Client: The target is a PF09907 family protein from Acinetobacter.

Target sequence: MKLLGLEKITVIECEFAKKWLISWISEIRDAHWRGAEDILKQFPKVSILENQCFEFSIHNSNWVICLQIAFSQRIAIIKAVNIKGANNGI

Starting minibinder: MKKHEERAKKYLREFMLSFLRRNGYTPLDEDGEFEVEEYRDGGDTYLFADARMPYRDPNGERYRLSAWMLYHIDKDGPHLIDPYISARRLR

This is the structural model for those sequences.
Amino acid sequence: MKLLGLEKITVIECEFAKKWLISWISEIRDAHWRGAEDILKQFPKVSILENQCFEFSIHNSNWVICLQIAFSQRIAIIKAVNIKGANNGI
Amino acid sequence: MKKHEERAKKYLREFMLSFLRRNGYTPLDEDGEFEVEEYRDGGDTYLFADARMPYRDPNGERYRLSAWMLYHIDKDGPHLIDPYISARRLR
Repeated sequence: MKLLGLEKITVIECEFAKKWLISWISEIRDAHWRGAEDILKQFPKVSILENQCFEFSIHNSNWVICLQIAFSQRIAIIKAVNIKGANNGI
Repeated sequence: MKKHEERAKKYLREFMLSFLRRNGYTPLDEDGEFEVEEYRDGGDTYLFADARMPYRDPNGERYRLSAWMLYHIDKDGPHLIDPYISARRLR
């Protein structure tokens, strides 16, 4: 899929998280997701949010990434990068 | 770029209002709340328009309609947008 919003992950400076993110980015770019079911098959622990938004927890960290997906356009957008539990809504 | 943002907001508002009216729902704020975020990719520009609008169903229950769309902007203007829509009950 086309991946937009990569500038938002630059706030993450943890080296383990960066290595995980490199793999995560590659998987999204190579992905051919048609719906949420395909994402769950690849990332079983993903949280499904409103409005085609998906929350990924970065392995061994408190960071979460909100990815919003336009399936028909094959575009994935990094909407937010947050610390788990610090979210005040959207 | 402001002109394209306002066009995106207008289109999405009209889409949301049309959806509510077709279903017999009553908008509580026809202006709604809108956010537009710009994304760039290799010289192309994408606008992500996101909107929320409170409404009542025929039974008087309150909900929030959420909708979003992408605009791909080149020299010819915005292209093909697939609005996504969902609703949740207000507490």

Consultant: All structures and outcomes here are computed, not measured, with each effect judged by comparing predicted interfaces.

Client: What does p.Glu37Trp do to the binder?

Consultant: Predicted binding is weaker. Glu37, on the first strand, forms salt bridges with target Lys8 and Lys79. Tryptophan cannot pair with those charges, which may explain the loss, though the variant has no reliable placement to inspect.

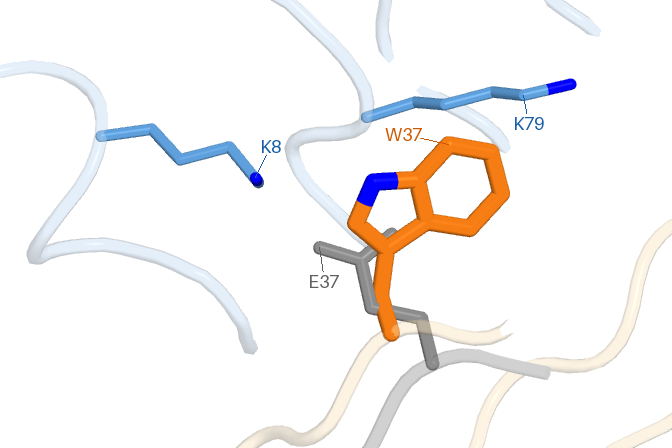
Binder p.Glu37Trp near target Lys8 and Lys79, with the old side chain gray, the new one orange and target residues blue. Dashes in these pictures mark polar contacts in a single prediction; a bond that most other predictions lack is treated as absent in the text.

Client: And p.Glu37Phe/p.Leu70Asn?

Consultant: This gives much weaker predicted binding, again without a dependable pose. The same salt bridges are given up, and a polar amide replaces the third-strand leucine lying against target Ile75 and Ile77. Either mutation could be responsible.

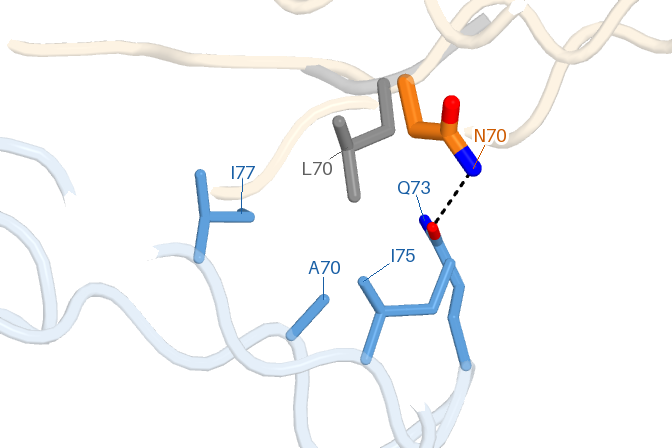
Binder p.Leu70Asn with target Ala70, Gln73, Ile75 and Ile77.

Client: How does p.Trp68Asn/p.Asp82Ser fare?

Consultant: Binding is predicted to weaken, and the placement is uncertain. Trp68, on the third strand, hydrogen-bonds to the target's Asn51 backbone and covers Asn51, Gln68, Ile69 and Ala70, while Asp82 only grazes target Gln73. Losing the large ring seems the likelier cause, but the pair cannot establish that.

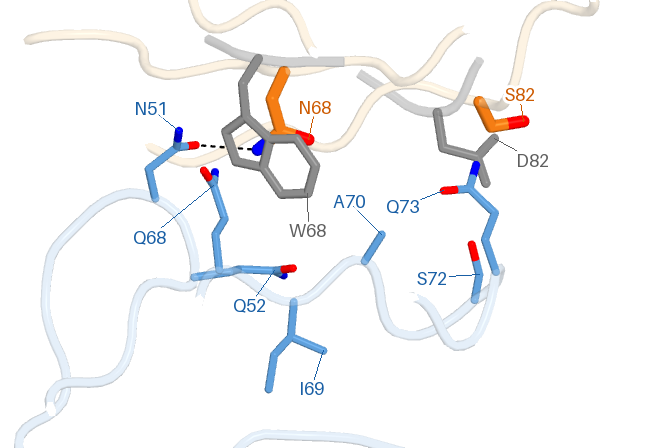
Binder p.Trp68Asn/p.Asp82Ser with target Asn51, Gln68, Ala70, Gln73 and neighbors.

Client: What about p.Tyr46Phe/p.Arg88Gln?

Consultant: Predicted binding is essentially unchanged. On the second strand, phenylalanine keeps tyrosine's contacts with target Lys2 and Leu4 and adds Ile75. On the fourth, a hydrogen bond replaces the salt bridge to target Glu50. The changes may be individually mild or may cancel, and the starting sequence remains the working design.

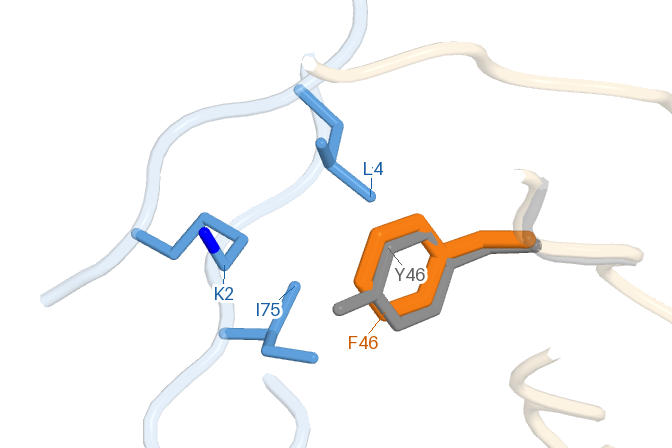
Binder p.Tyr46Phe with target Lys2, Leu4 and Ile75.

Client: What happens with p.Ile81Leu/p.Tyr84Ser?

Consultant: Predicted binding is much stronger, and this becomes the working design. Both sit on the fourth strand. Ile81 hardly reached target Gln73, whereas Leu81 rests against it and makes a backbone hydrogen bond. Tyr84 leaned on target Gln52, while Ser84 only brushes Asn51 and Gln52. Binder Asp50 also gains a salt bridge to target Lys79, although Trp68 and Leu70 shed some contact. The strand may settle better, but neither mutation can be credited alone.

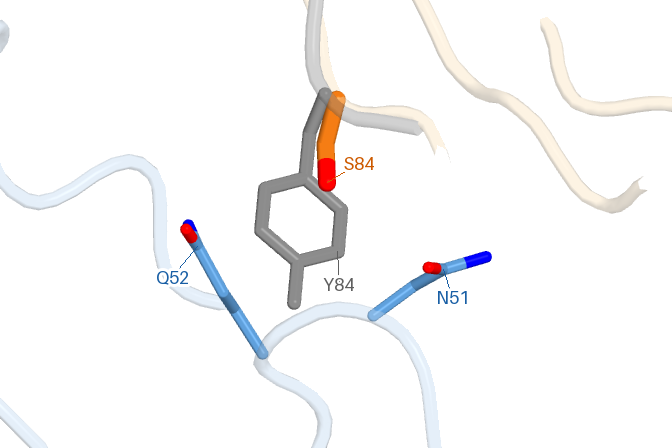
Binder p.Tyr84Ser with target Asn51 and Gln52.

Client: On that background, what does p.Ser86Val do?

Consultant: It weakens predicted binding. The fourth-strand serine hydrogen-bonds to target Asn51, while valine merely touches Asn51 and Gln52. Despite new contacts elsewhere, binder Asp50 and Arg64 lose their salt bridges and Leu81 its backbone bond. A small polar residue seems to suit these amides better.

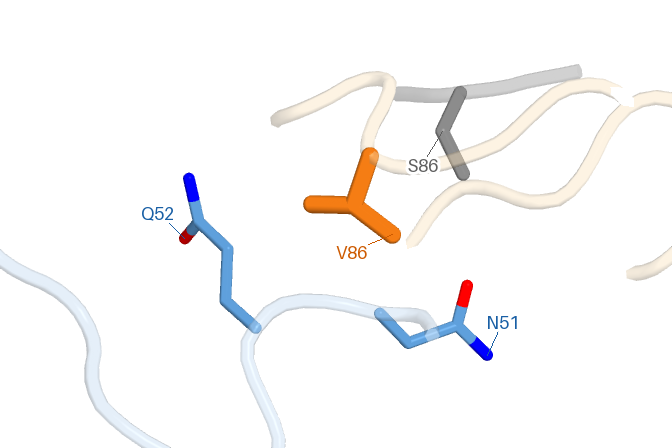
Binder p.Ser86Val with target Asn51 and Gln52, the old binder overlaid on the new pose.

Client: And p.Ala67Gly/p.Leu70Met?

Consultant: Much weaker binding is predicted, with no trustworthy pose. Ala67 scarcely meets target Asn51, and Leu70 sits against target Ile75. Glycine may loosen the third strand, or flexible methionine may fit less well than leucine.

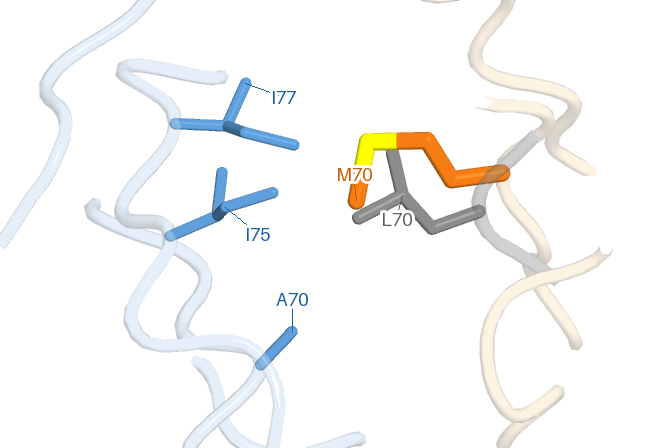
Binder p.Leu70Met with target Ala70, Ile75 and Ile77.

Client: What comes of p.Tyr39Pro/p.Phe48Val?

Consultant: Predicted binding is weaker. Tyr39, on the first strand, covers target Leu4, Gly5 and Ile77 and hydrogen-bonds to Lys8; proline retains only Leu4. Phe48, on the second, lies across target Gln68, Ile77 and Lys79, which valine hardly reaches. Contacts shift elsewhere too, but removing both rings probably leaves this surface poorly covered.

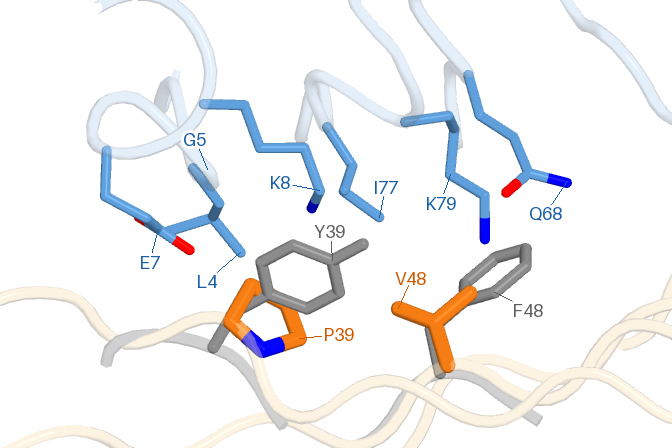
Binder p.Tyr39Pro/p.Phe48Val with target Leu4, Gly5, Lys8, Gln68, Ile77 and Lys79 among the residues shown.

Client: How about p.Trp68His?

Consultant: Predicted binding falls sharply, and the binder cannot be placed with confidence. Histidine is aromatic and can donate a hydrogen bond, but is probably too small to reach the target's Asn51 backbone while covering Gln68 and Ala70.

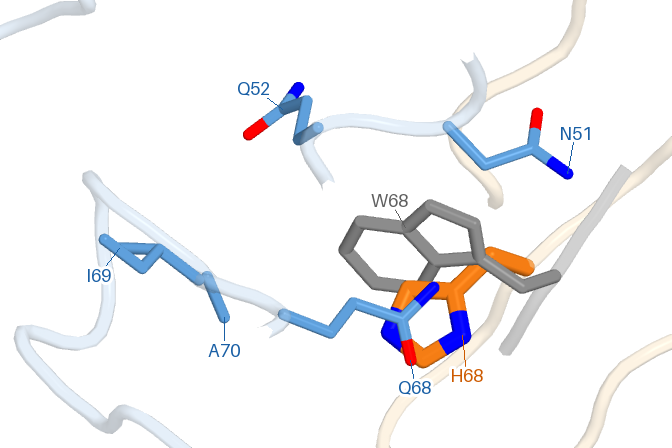
Binder p.Trp68His with target Asn51, Gln52, Gln68, Ile69 and Ala70.

Client: What does p.Asp82Asn do?

Consultant: The prediction is weaker binding. In the working design, Asp82 on the fourth strand touches target Ala70 and Gln73 and hydrogen-bonds to Ser72. Asparagine keeps the touches but loses the bond, suggesting that a carboxylate is the better acceptor here.

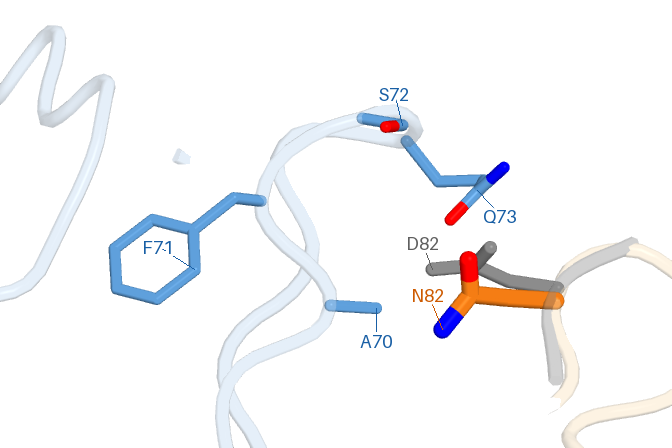
Binder p.Asp82Asn with target Ala70, Phe71, Ser72 and Gln73.

Client: And p.Trp68Gln/p.Leu70Met?

Consultant: Predicted binding is far weaker, with no credible pose. The tryptophan spanning target Asn51, Gln68 and Ala70 is gone, as is the leucine against Ile75. This fits the earlier Trp68 replacements, though methionine's share is unknown.

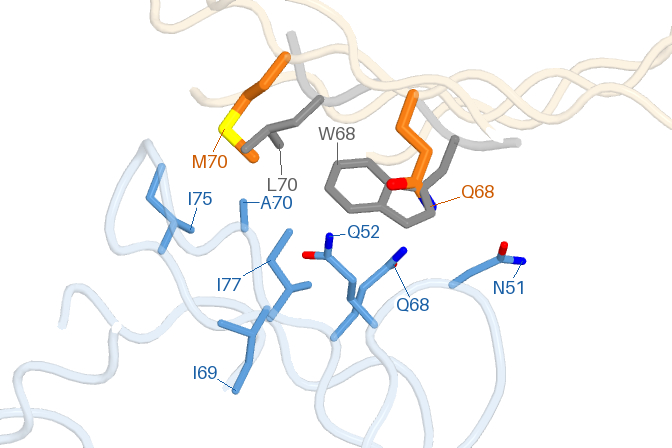
Binder p.Trp68Gln/p.Leu70Met with target Asn51, Gln68, Ala70, Ile75, Ile77 and neighbors.

Client: What is the effect of p.Phe48Trp?

Consultant: It makes predicted binding much weaker. Tryptophan keeps target Gln68 and Ile77, adds Ala70 and a hydrogen bond to Gln68, and leaves Lys79. Meanwhile binder Trp68 loses target Gln68, and Leu81 and Asp82 lose their bonds to Gln73 and Ser72. The bulkier ring seems to displace its neighbors.

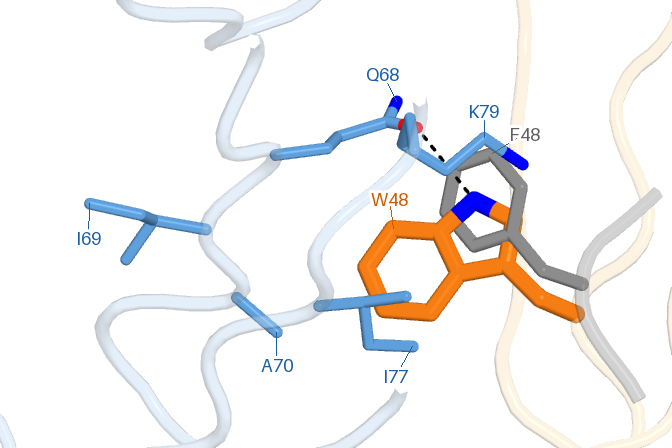
Binder p.Phe48Trp with target Gln68, Ile69, Ala70, Ile77 and Lys79.

Client: How does p.Asp82Glu fare?

Consultant: Predicted binding is stronger, so the working design takes this mutation. Glutamate keeps the hydrogen bond to target Ser72 and adds bonds to the backbone of Phe71, Ser72 and Gln73. Its extra methylene apparently brings the carboxylate within reach of the backbone amides in this helical turn.

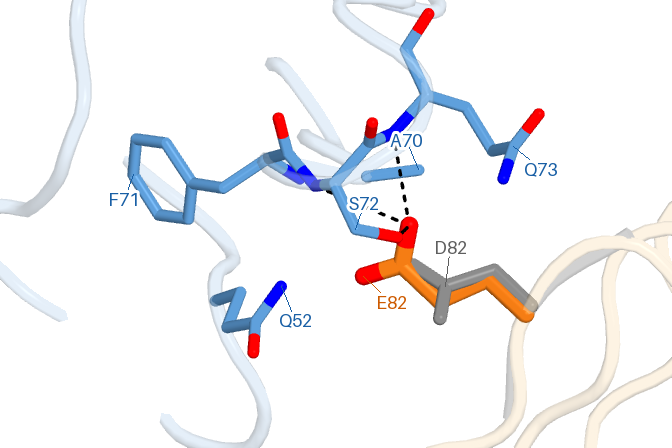
Binder p.Asp82Glu with target Gln52, Ala70, Phe71, Ser72 and Gln73.

Client: What about p.Tyr39Val?

Consultant: Binding is predicted to be much weaker. Valine still meets target Leu4 and Ile77, but loses Gly5 and the hydrogen bond to Lys8. Binder Phe48 also trades target Gln68 and Lys79 for Leu4. Hydrophobic contact alone seems insufficient without tyrosine's reach and hydroxyl.

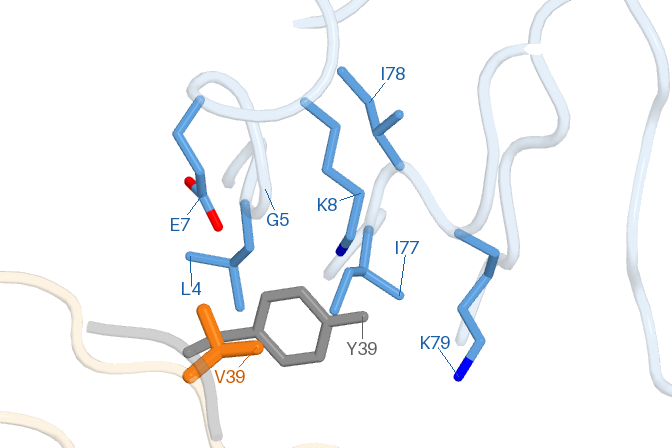
Binder p.Tyr39Val with target Leu4, Gly5, Lys8, Ile77 and neighbors.

Client: And p.Asp41Glu/p.Glu82Met?

Consultant: This pair greatly weakens predicted binding. On the first strand, Glu41 preserves aspartate's contacts with target Lys2 and Leu4, including the Lys2 salt bridge. Met82 touches only target Ala70 and loses all of glutamate's hydrogen bonds, making it the likelier cause.

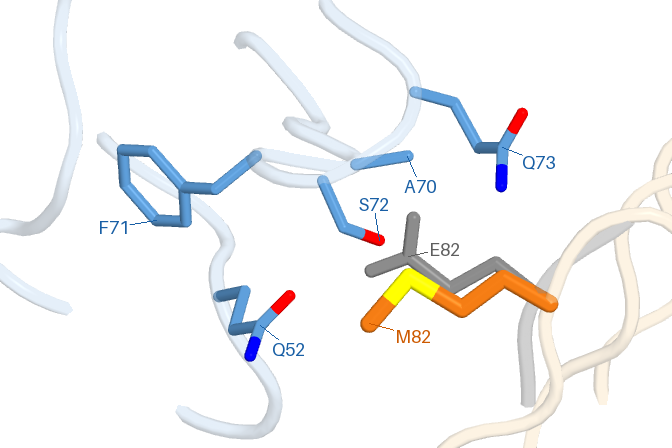
Binder p.Glu82Met with target Gln52, Ala70, Phe71, Ser72 and Gln73.

Client: What happens with p.Leu81Tyr/p.Glu82Phe?

Consultant: Predicted binding is much weaker. Tyr81 stays against target Gln73 but lacks leucine's backbone bond, and Phe82 makes no lasting contact. Binder Asp41, Asp44 and Tyr46 also lose interactions with target Lys2. The rings seem a poor exchange for hydrogen bonds, though their effects cannot be separated.

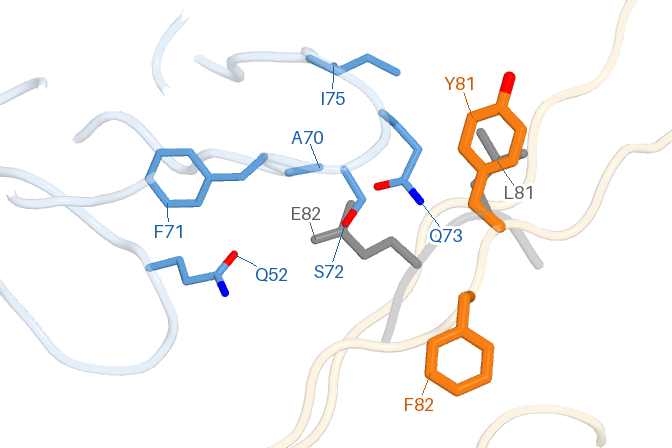
Binder p.Leu81Tyr/p.Glu82Phe with target Ala70, Phe71, Ser72, Gln73 and neighbors.

Client: How about p.Tyr39Gln?

Consultant: Far weaker binding is predicted. Glutamine keeps target Leu4 and Ile77 but loses Gly5 and hydrogen-bonds to Glu7 instead of Lys8. Binder Glu37 ends up near the like-charged target Glu7, and several interactions with target Lys2 disappear. As with valine, keeping only part of tyrosine's role seems inadequate.

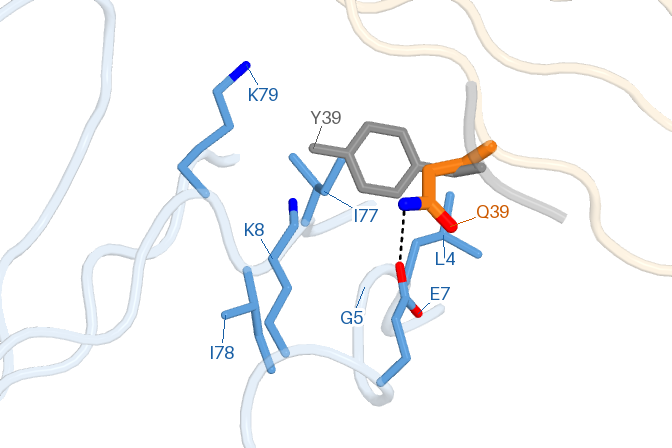
Binder p.Tyr39Gln with target Leu4, Gly5, Glu7, Lys8, Ile77 and neighbors.

Client: What does p.Asp41Tyr/p.Asp44Glu do?

Consultant: It strengthens predicted binding and becomes the working design. Both aspartates formed salt bridges with target Lys2. Now Tyr41 lies along target Lys2, Leu3 and Leu4, while Glu44, on the second strand, has no persistent contact. Binder Arg88 gains a salt bridge to target Glu50, though Glu82 loses some backbone bonds and Arg52 nears the like-charged target Lys79. Broader coverage by the ring may outweigh these costs, but no variant isolates it.

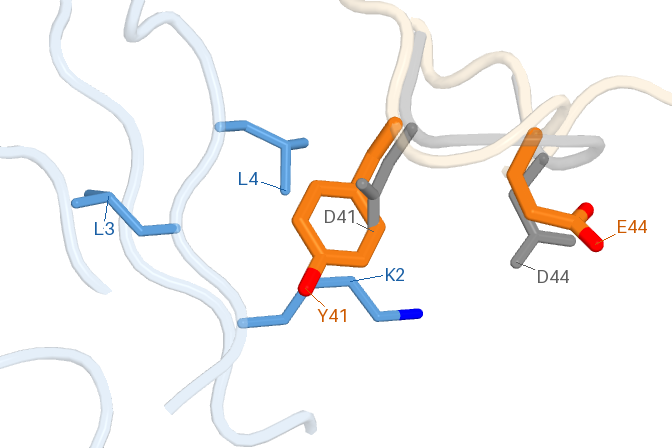
Binder p.Asp41Tyr/p.Asp44Glu with target Lys2, Leu3 and Leu4.

Client: And p.Arg52Asn/p.Glu82Thr?

Consultant: Predicted binding is weaker. Asn52, on the second strand, removes the positive charge near target Lys79 but makes no stable contact. Thr82 only skims target Ser72 and Gln73, losing glutamate's hydrogen bonds, and Leu81 loses its backbone bond. Those losses probably exceed any relief from repulsion.

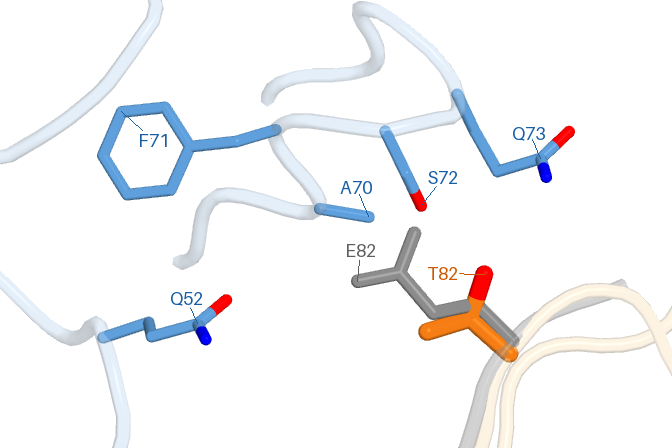
Binder p.Glu82Thr with target Gln52, Ala70, Phe71, Ser72 and Gln73.

Client: Which design is best overall?

Consultant: The one carrying p.Asp41Tyr/p.Asp44Glu/p.Ile81Leu/p.Asp82Glu/p.Tyr84Ser. Its interface is confidently modelled, and its predicted binding is much stronger than at the start.

Final sequence: MKKHEERAKKYLREFMLSFLRRNGYTPLDEDGEFEVEEYRYGGETYLFADARMPYRDPNGERYRLSAWMLYHIDKDGPHLLEPSISARRLR

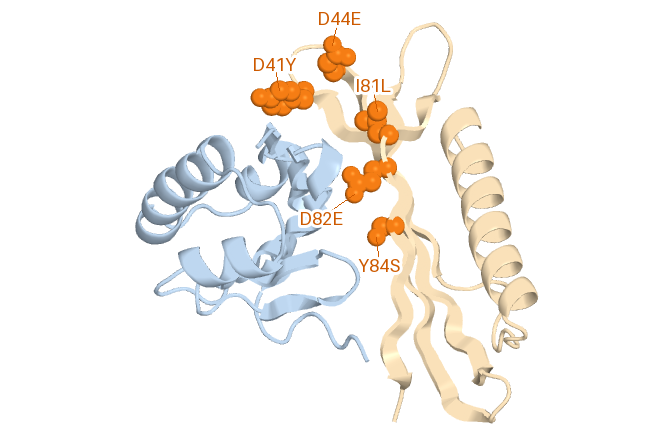
The final complex, with the target pale blue, the binder pale orange and side chains differing from the start as orange spheres.

Client: What does this target want from a binder?

Consultant: The predictions favor a sheet with well-fitted aromatic side chains. Binder Tyr39 covers target Leu4, Gly5 and Ile77 and bonds to Lys8. Phe48 spans target Gln68, Ile77 and Lys79, and Trp68 covers target Asn51, Gln68 and Ala70. Tyr41 and Tyr46 extend the coverage around target Lys2 and Leu4, with Leu70 against Ile75.

Around these rings, the predictions favor specific polar partners: Glu82 for target Ser72 and the nearby backbone, small Ser84 and Ser86 beside target Asn51, and Leu81's backbone bond to target Gln73. Acidic Glu37 and Asp50 meet target Lys8 and Lys79, while Arg64 and Arg88 meet target Glu50. Support for positions 41, 70, 81 and 84 comes only from paired mutations.

The predictions argue against shrinking binder Tyr39 or Trp68, enlarging Phe48, putting valine at 86, or giving up the carboxylates at 37 and 82.